# Reading a helical minibinder against a cupin surface

Let's begin with the surface the binder covers. It is a stretch of beta strands, rich in leucine, valine and methionine, with polar loop residues and a few charged side chains around it. It belongs to our target, a quercetin dioxygenase-like cupin family protein from Actinoplanes.

Here is the target sequence: MEIVRPEPETLRQISHHGSVGLTAQALLRTGSVAMTVLRVAPGGEIGDHPALRDQTLLITEGAGQVRSGDGPWHDVIAGDAVRWAAGESHTTRSAPGLTAVAVEVA

And here is the starting design, a 63-residue minibinder: SKKEEVYLIMAALTFLFVTGVLTARMVMFLLEYIMDKFGISKKDQKEFKKEQRKRLKELEKKR

Predicted starting complex, target first:
Amino acid sequence: MEIVRPEPETLRQISHHGSVGLTAQALLRTGSVAMTVLRVAPGGEIGDHPALRDQTLLITEGAGQVRSGDGPWHDVIAGDAVRWAAGESHTTRSAPGLTAVAVEVA
Amino acid sequence: SKKEEVYLIMAALTFLFVTGVLTARMVMFLLEYIMDKFGISKKDQKEFKKEQRKRLKELEKKR
Repeated sequence: MEIVRPEPETLRQISHHGSVGLTAQALLRTGSVAMTVLRVAPGGEIGDHPALRDQTLLITEGAGQVRSGDGPWHDVIAGDAVRWAAGESHTTRSAPGLTAVAVEVA
Repeated sequence: SKKEEVYLIMAALTFLFVTGVLTARMVMFLLEYIMDKFGISKKDQKEFKKEQRKRLKELEKKR
């Protein structure tokens, strides 16, 4: 059994794909699934990028907006889940800030 | 095996519940999603869900 704690010293700043105010902590990674806790600071963004695997993003705190490719923005709040298929380009942003758990399944 | 991965996932979801990141409802939602993607039989899914609910209830008593 392995326990991973998303504490300030274990959260890492992520600037990939032009992301702003994004920190992340990998919680679990097996051959079939990856789980990551993501935090988007107020005004931050997870920049547009393709999903490498089928992905569910569960918003756990806060609110923001998501989109697929160049499509329209959709509002999301805590309790909402967003699903993207492998290969689907996507962006997440948040004016108030948000916390989410990303689940990627092979 | 996929069942071994389900046990690891349940432990991770329990940790996220204890730290306040997930509510019990969110834990069960993610567990069901993952088991469906893994192709876990409906019989085994019911057993895993029962076990996870028991863990969450025990943890709620300690609050």

Two of the binder's helices meet this surface. The first lies over the target's Leu27, Leu28 and Met35 and reaches its loop from Thr30 to Ser32. The second crosses the target's Thr56, Leu58, Val103 and Val105.

Every structure and every effect on binding here is a computer prediction, not a measurement. We compare each design with the running best, and its swaps carry forward only if it comes out ahead.

## L8M

We start on the first helix with L8M, which underperforms the starting design in silico. The binder's Leu8 only grazes the target's Leu28 and Thr30, and with methionine the binder's placement becomes uncertain. Such light contacts leave the loss unexplained. Leucine stays.

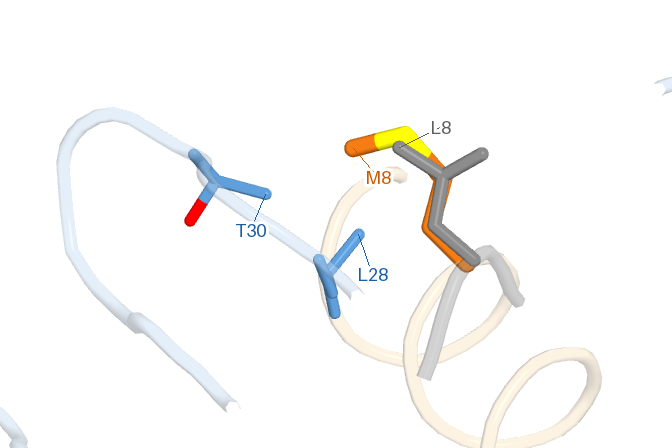
L8M beside the target's Leu28 and Thr30, with the old side chain gray, the new one orange and target residues blue. Only one of the repeated predictions is pictured each time, with dashes for its possible hydrogen bonds; the discussion ignores those that don't recur across predictions.

## F38L

On the second helix, F38L outperforms the starting design in silico by a wide margin. Phe38 rests against the target's Ser32, Val33 and Val105, while the smaller leucine settles on Val33. The binder's Glu5 also gains a hydrogen bond to the backbone of the target's Gly31. Perhaps removing the ring lets the binder sit more comfortably against that loop. This becomes the running best.

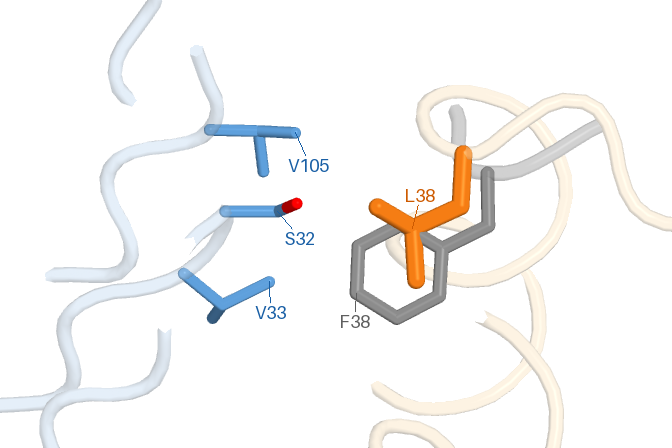
F38L with the target's Ser32, Val33 and Val105.

## E5W

With E5W, the design underperforms heavily in silico. Glu5, early in the first helix, hydrogen-bonds to the target's Thr30 and Ser32 and to the backbone of that loop. Tryptophan is bulky and cannot accept hydrogen bonds as a carboxylate does, which may be why the binder no longer docks convincingly. We keep glutamate.

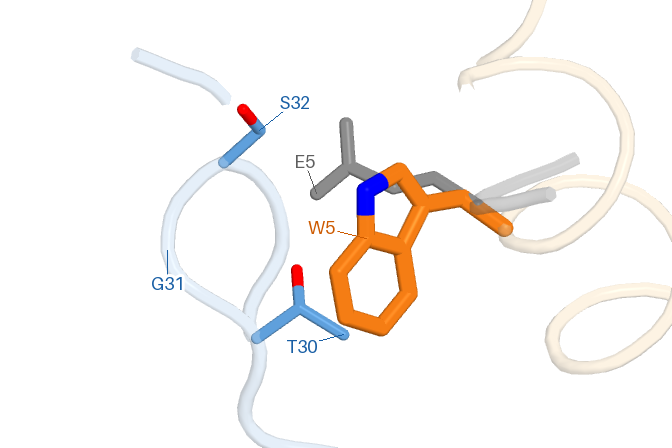
E5W at the target's Thr30, Gly31 and Ser32.

## E5Y

Put tyrosine there, E5Y, and the design greatly underperforms the running best in silico. No reliable arrangement emerges for the complex. Tyrosine can hydrogen-bond, but a neutral hydroxyl on a rigid ring probably cannot reproduce glutamate's bonds to the target loop.

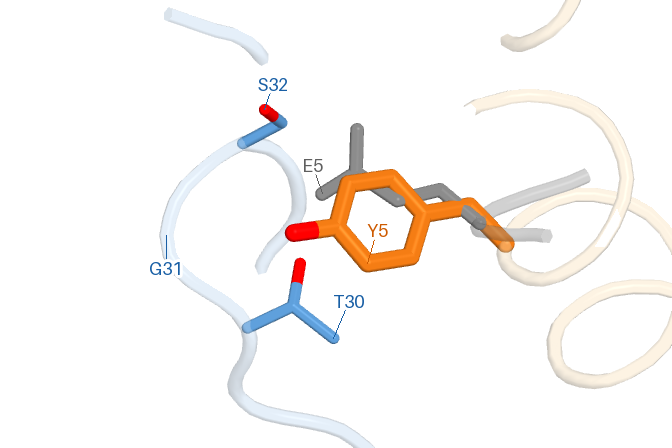
E5Y at the target's Thr30, Gly31 and Ser32.

## M26S

The swap M26S, on the second helix, underperforms by a large margin in silico. Met26 lies across the target's Leu58 and Thr60, and with serine the binder's position is in doubt. A short, polar side chain presumably leaves that patch of strand uncovered, so methionine stays.

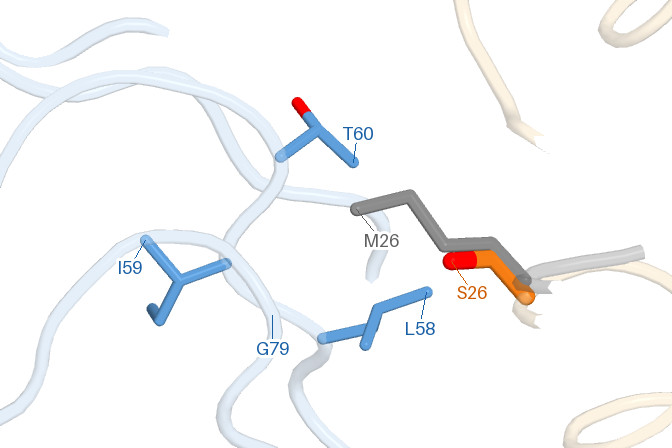
M26S with the target's Leu58, Ile59, Thr60 and Gly79.

## I9A

Back on the first helix, I9A strongly outperforms the running best in silico. Ile9 presses on the target's Leu28 and Val33, whereas alanine just brushes Leu28 and Met35.

Now look at its neighbours. The binder's Ala12 shifts from the target's Leu27 to Met35, Glu5 nestles against the target's Ser32, and Phe15 picks up the target's Arg5, although Tyr33 loses its hydrogen bond to the target's Thr56. One reading is that a smaller side chain lets the whole helix seat better. We carry I9A forward with F38L.

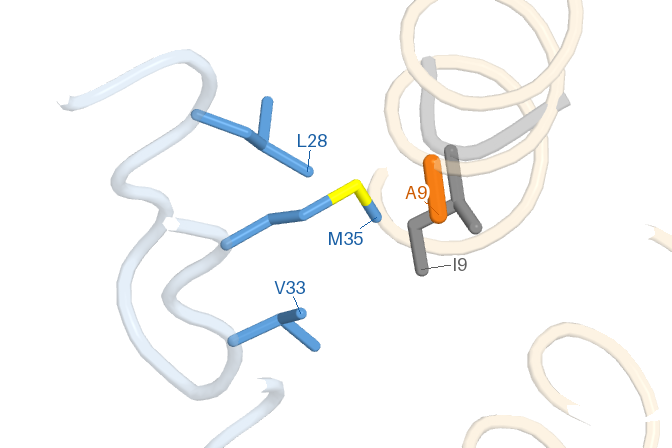
I9A with the target's Leu28, Val33 and Met35.

## V21Y

In the loop between these helices, V21Y underperforms severely in silico. Val21 makes only glancing contact with the target's Thr60 and Val101, and the tyrosine design cannot be placed with confidence. A large ring may be hard to accommodate at this turn. Valine remains.

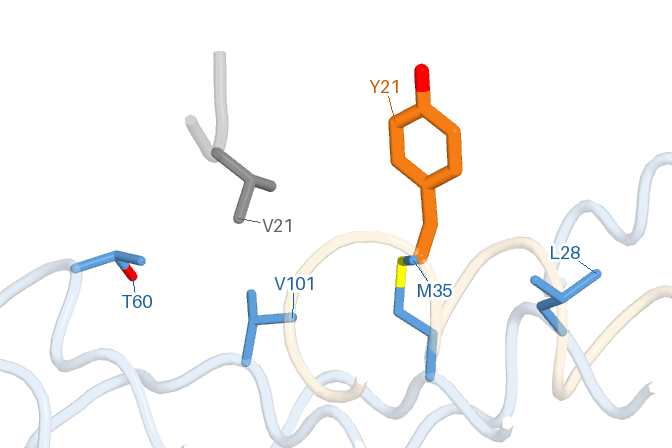
V21Y, laid onto the earlier design's pose, with the target's Leu28, Met35, Thr60 and Val101.

## F15Y + Y33W

With one swap on each helix, F15Y + Y33W outperforms the running best in silico. Phe15 touches the target's Arg5 and Pro6, while Tyr15 lies on Pro6 and Leu27. Trp33 keeps the tyrosine's contacts with the target's Thr56, Arg83, Val103 and Val105 and extends to Asp54 and Gln55. Meanwhile, the binder's Leu30 and Ile34 lose the target's Val101 and Val33, respectively.

Either new ring could be helping, and we cannot divide the credit. Both join the running best.

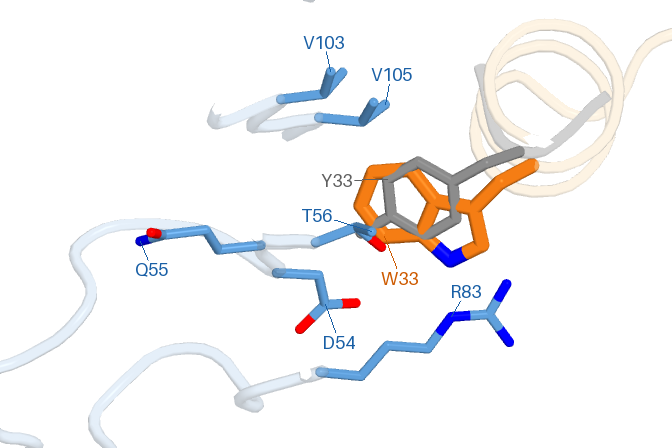
Y33W with the target's Asp54, Gln55, Thr56, Arg83, Val103 and Val105.

## W33K

Next comes W33K, which underperforms in silico. Where tryptophan spans a broad patch, lysine finds no lasting partner. The binder's Leu30 and Ile34 regain their lost contacts, but its Lys37 now sits near the target's Arg83, positive against positive. Lost contact and charge repulsion could both contribute. We keep Trp33.

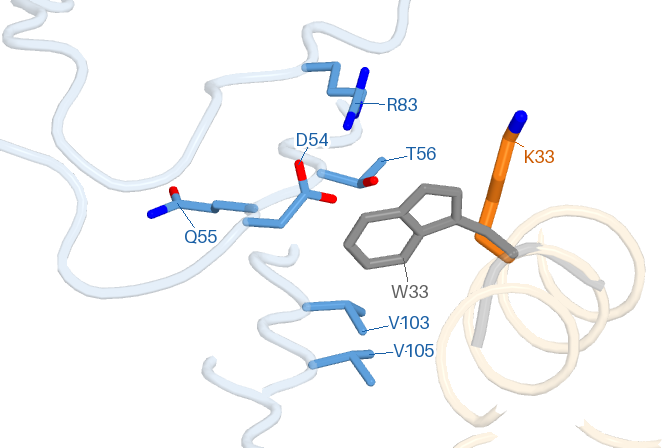
W33K with the target's Asp54, Gln55, Thr56, Arg83, Val103 and Val105.

## I34Y

One residue along, I34Y underperforms the running best sharply in silico. Ile34 sits against the target's Val103, and tyrosine leaves the binder without a well-defined docking position. The likely problem is a long, polar-tipped ring in a space suited to a compact hydrophobic group.

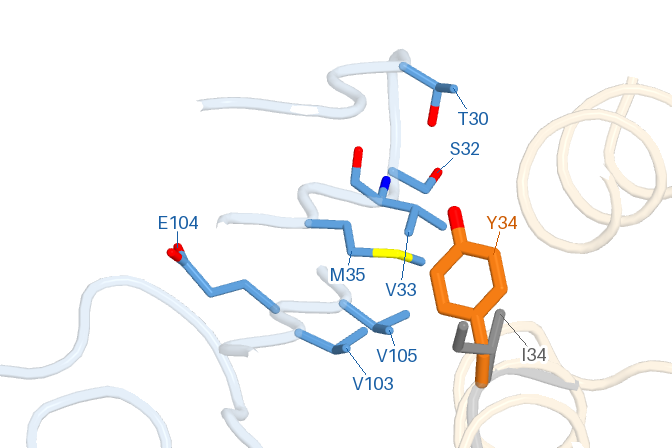
I34Y, laid onto the earlier design's pose, with target residues including Val33, Met35, Val103 and Val105.

## L16F

On the first helix, the L16F design underperforms in silico. Phenylalanine keeps leucine's contacts with the target's Leu27, Val37 and Val101 and adds Met35, but the binder's Met26 comes off the target's Thr60. The extra bulk may nudge the neighbouring helix, so a local gain can cost something elsewhere. Leu16 stays.

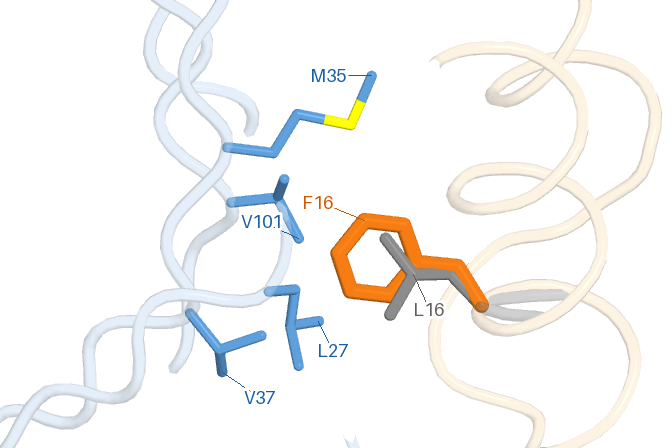
L16F with the target's Leu27, Met35, Val37 and Val101.

## E5I + A9M

Together, E5I + A9M underperform by a wide margin in silico. Ile5 touches the target's Val33 but gives up glutamate's hydrogen bonds. Met9 leans on the target's Leu28, Val33 and Met35, where alanine makes little contact, and the binder's Leu8 loses the target's Thr30. Missing hydrogen bonds, renewed crowding or both could be responsible. Neither swap is kept.

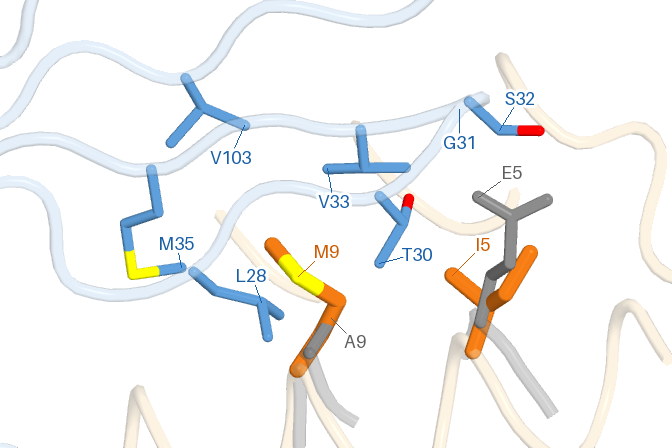
E5I + A9M with target residues including Leu28, Thr30, Ser32, Val33 and Met35.

## W33T

With W33T, the design roughly matches the running best in silico. Threonine trades tryptophan's broad packing for a hydrogen bond to the target's Arg83, while the binder's Leu30 and Ile34 recover the target's Val101 and Val33. So a large ring appears optional here. Lysine allows the same recovery yet loses ground, which suggests that engaging this patch without adding positive charge is what matters. The running best keeps Trp33.

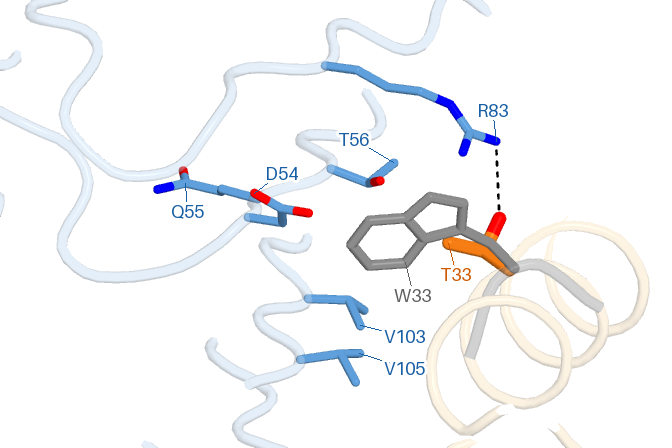
W33T with the target's Asp54, Gln55, Thr56, Arg83, Val103 and Val105.

## V21Q + Q52M

The pair V21Q + Q52M performs about level with the running best in silico. In the binder's loop, Gln21 replaces valine's faint contacts with a hydrogen bond to the target's Arg39. Position 52, on the third helix, has no persistent target contact before or after. Flexible glutamine seems to fit where tyrosine does not, but the pair brings no net gain and is left behind.

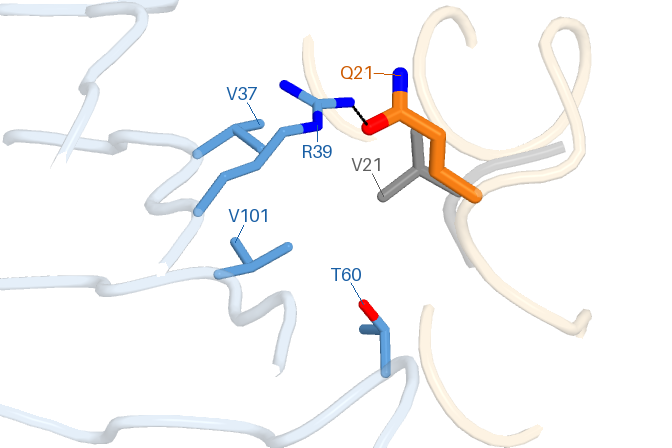
V21Q with the target's Val37, Arg39, Thr60 and Val101.

## I34F

At position 34, I34F greatly underperforms in silico. Isoleucine's packing against the target's Val103 gives way to a light touch on Val103 and Val105. On the first helix, Leu8 and Ala12 lose the target's Thr30 and Met35, respectively. Since phenylalanine has no hydroxyl, the ring itself looks like the problem it shares with tyrosine. Ile34 stays.

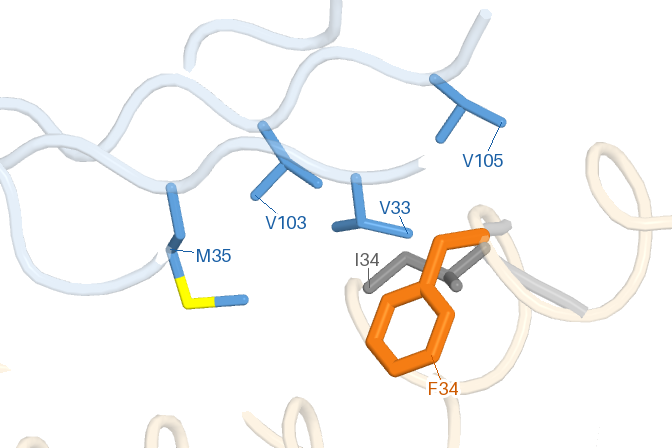
I34F with the target's Val33, Met35, Val103 and Val105.

## L22F

The loop swap L22F underperforms the running best in silico. Leu22 skims the target's Leu58, Thr60 and Val101, and phenylalanine makes fuller contact with them. The binder's Val21, Phe29 and Leu30 gain contacts too. However, its Leu16 loses the target's Val101, and its Met26 loses the target's Thr60. The ring may be displacing side chains that serve this surface better.

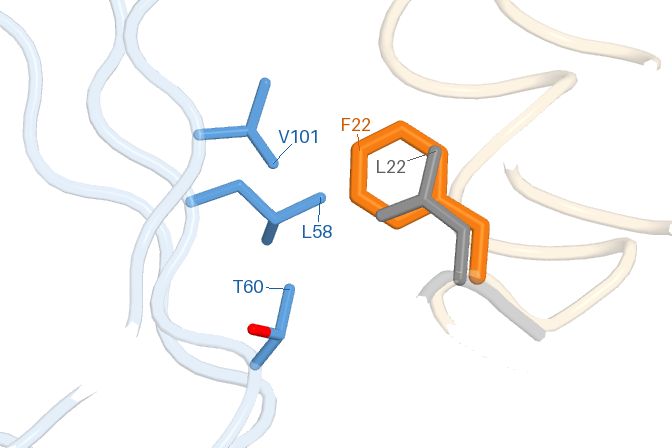
L22F with the target's Leu58, Thr60 and Val101.

## A12Y + I34F

Combine A12Y + I34F, and the design underperforms heavily in silico. In the running best, Ala12 meets the target's Met35 and Ile34 meets the target's Val103. With both enlarged, the modelled complex is too uncertain to read. I34F is already very costly alone, so we cannot tell what Tyr12 contributes.

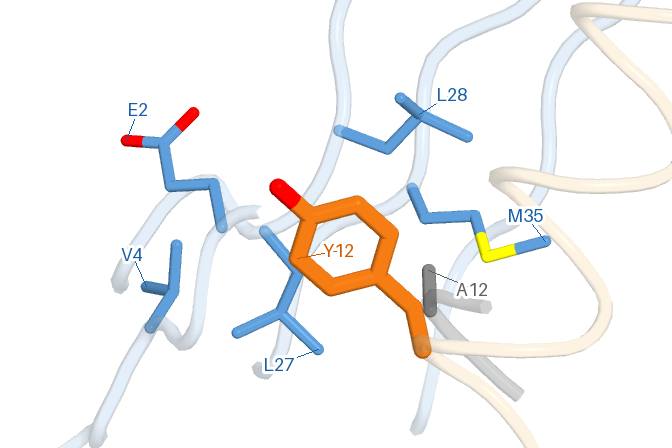
A12Y with the target's Glu2, Val4, Leu27, Leu28 and Met35.

## E5M

The E5M design underperforms in silico. Methionine still lies against the target's Thr30 and Ser32, but glutamate's hydrogen bonds are gone, and the binder's Leu8 slips off Thr30. The two side chains have similar reach, which points to the carboxylate as the useful part. Glu5 stays.

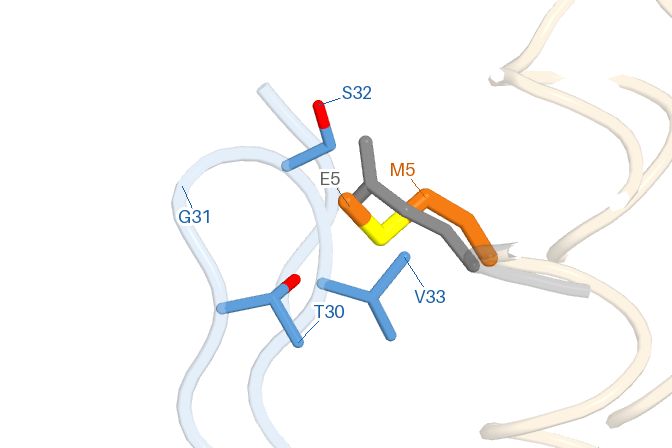
E5M with the target's Thr30, Gly31, Ser32 and Val33.

## A12L

In the middle of the first helix, A12L underperforms by a large margin in silico. Alanine touches the target's Met35, whereas leucine meets Leu27 and Leu28, and the binder's Leu8 loses the target's Thr30. The larger side chain plausibly props the helix out of position. We keep alanine.

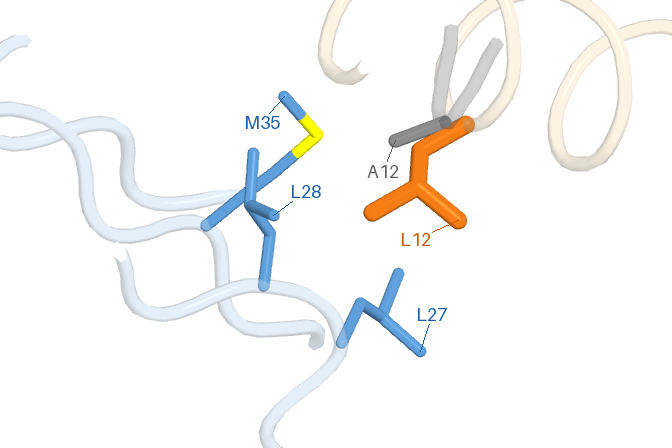
A12L with the target's Leu27, Leu28 and Met35.

## I9A + F15Y + Y33W + F38L

The best design overall carries I9A + F15Y + Y33W + F38L. It far outperforms the starting design in silico, and its interface is predicted with confidence.

Here is its sequence: SKKEEVYLAMAALTYLFVTGVLTARMVMFLLEWIMDKLGISKKDQKEFKKEQRKRLKELEKKR

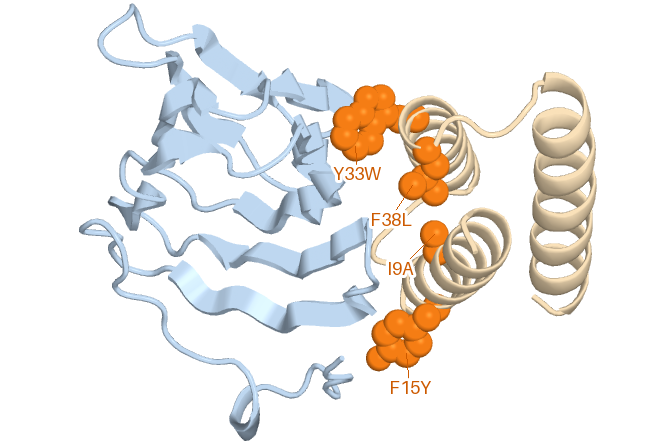
The whole final complex, with the target pale blue, the binder pale orange and the side chains changed by I9A + F15Y + Y33W + F38L as orange spheres.

So what does this target want? On the binder's first helix, the predictions favor glutamate at position 5, hydrogen-bonding to the target's Thr30 and Ser32, followed by small alanines at 9 and 12. Leucine is preferred to methionine at 8 and to phenylalanine at 16. Tyr15 covers the target's Pro6 and Leu27, though its own contribution is not isolated.

On the second helix, they favor nonaromatic hydrophobic side chains at three places: Met26 over the target's Leu58 and Thr60, Ile34 over its Val103, and Leu38 over its Val33 and Val105. Position 33 can use either tryptophan's packing or threonine's hydrogen bond. The binder's Leu13, Phe29 and Leu30 add packing, Lys2 hydrogen-bonds to the target's Ser32, and Lys37 forms a salt bridge with the target's Asp54, although no swap tests these.

The predictions argue against replacing Glu5, shortening Met26 to serine, putting lysine at 33, enlarging Ala12, or placing aromatic rings at 16, 21, 22, 34 and 38. Across this surface, they tend to favor side chains that let both helices settle together, even when a larger one would touch more of the target.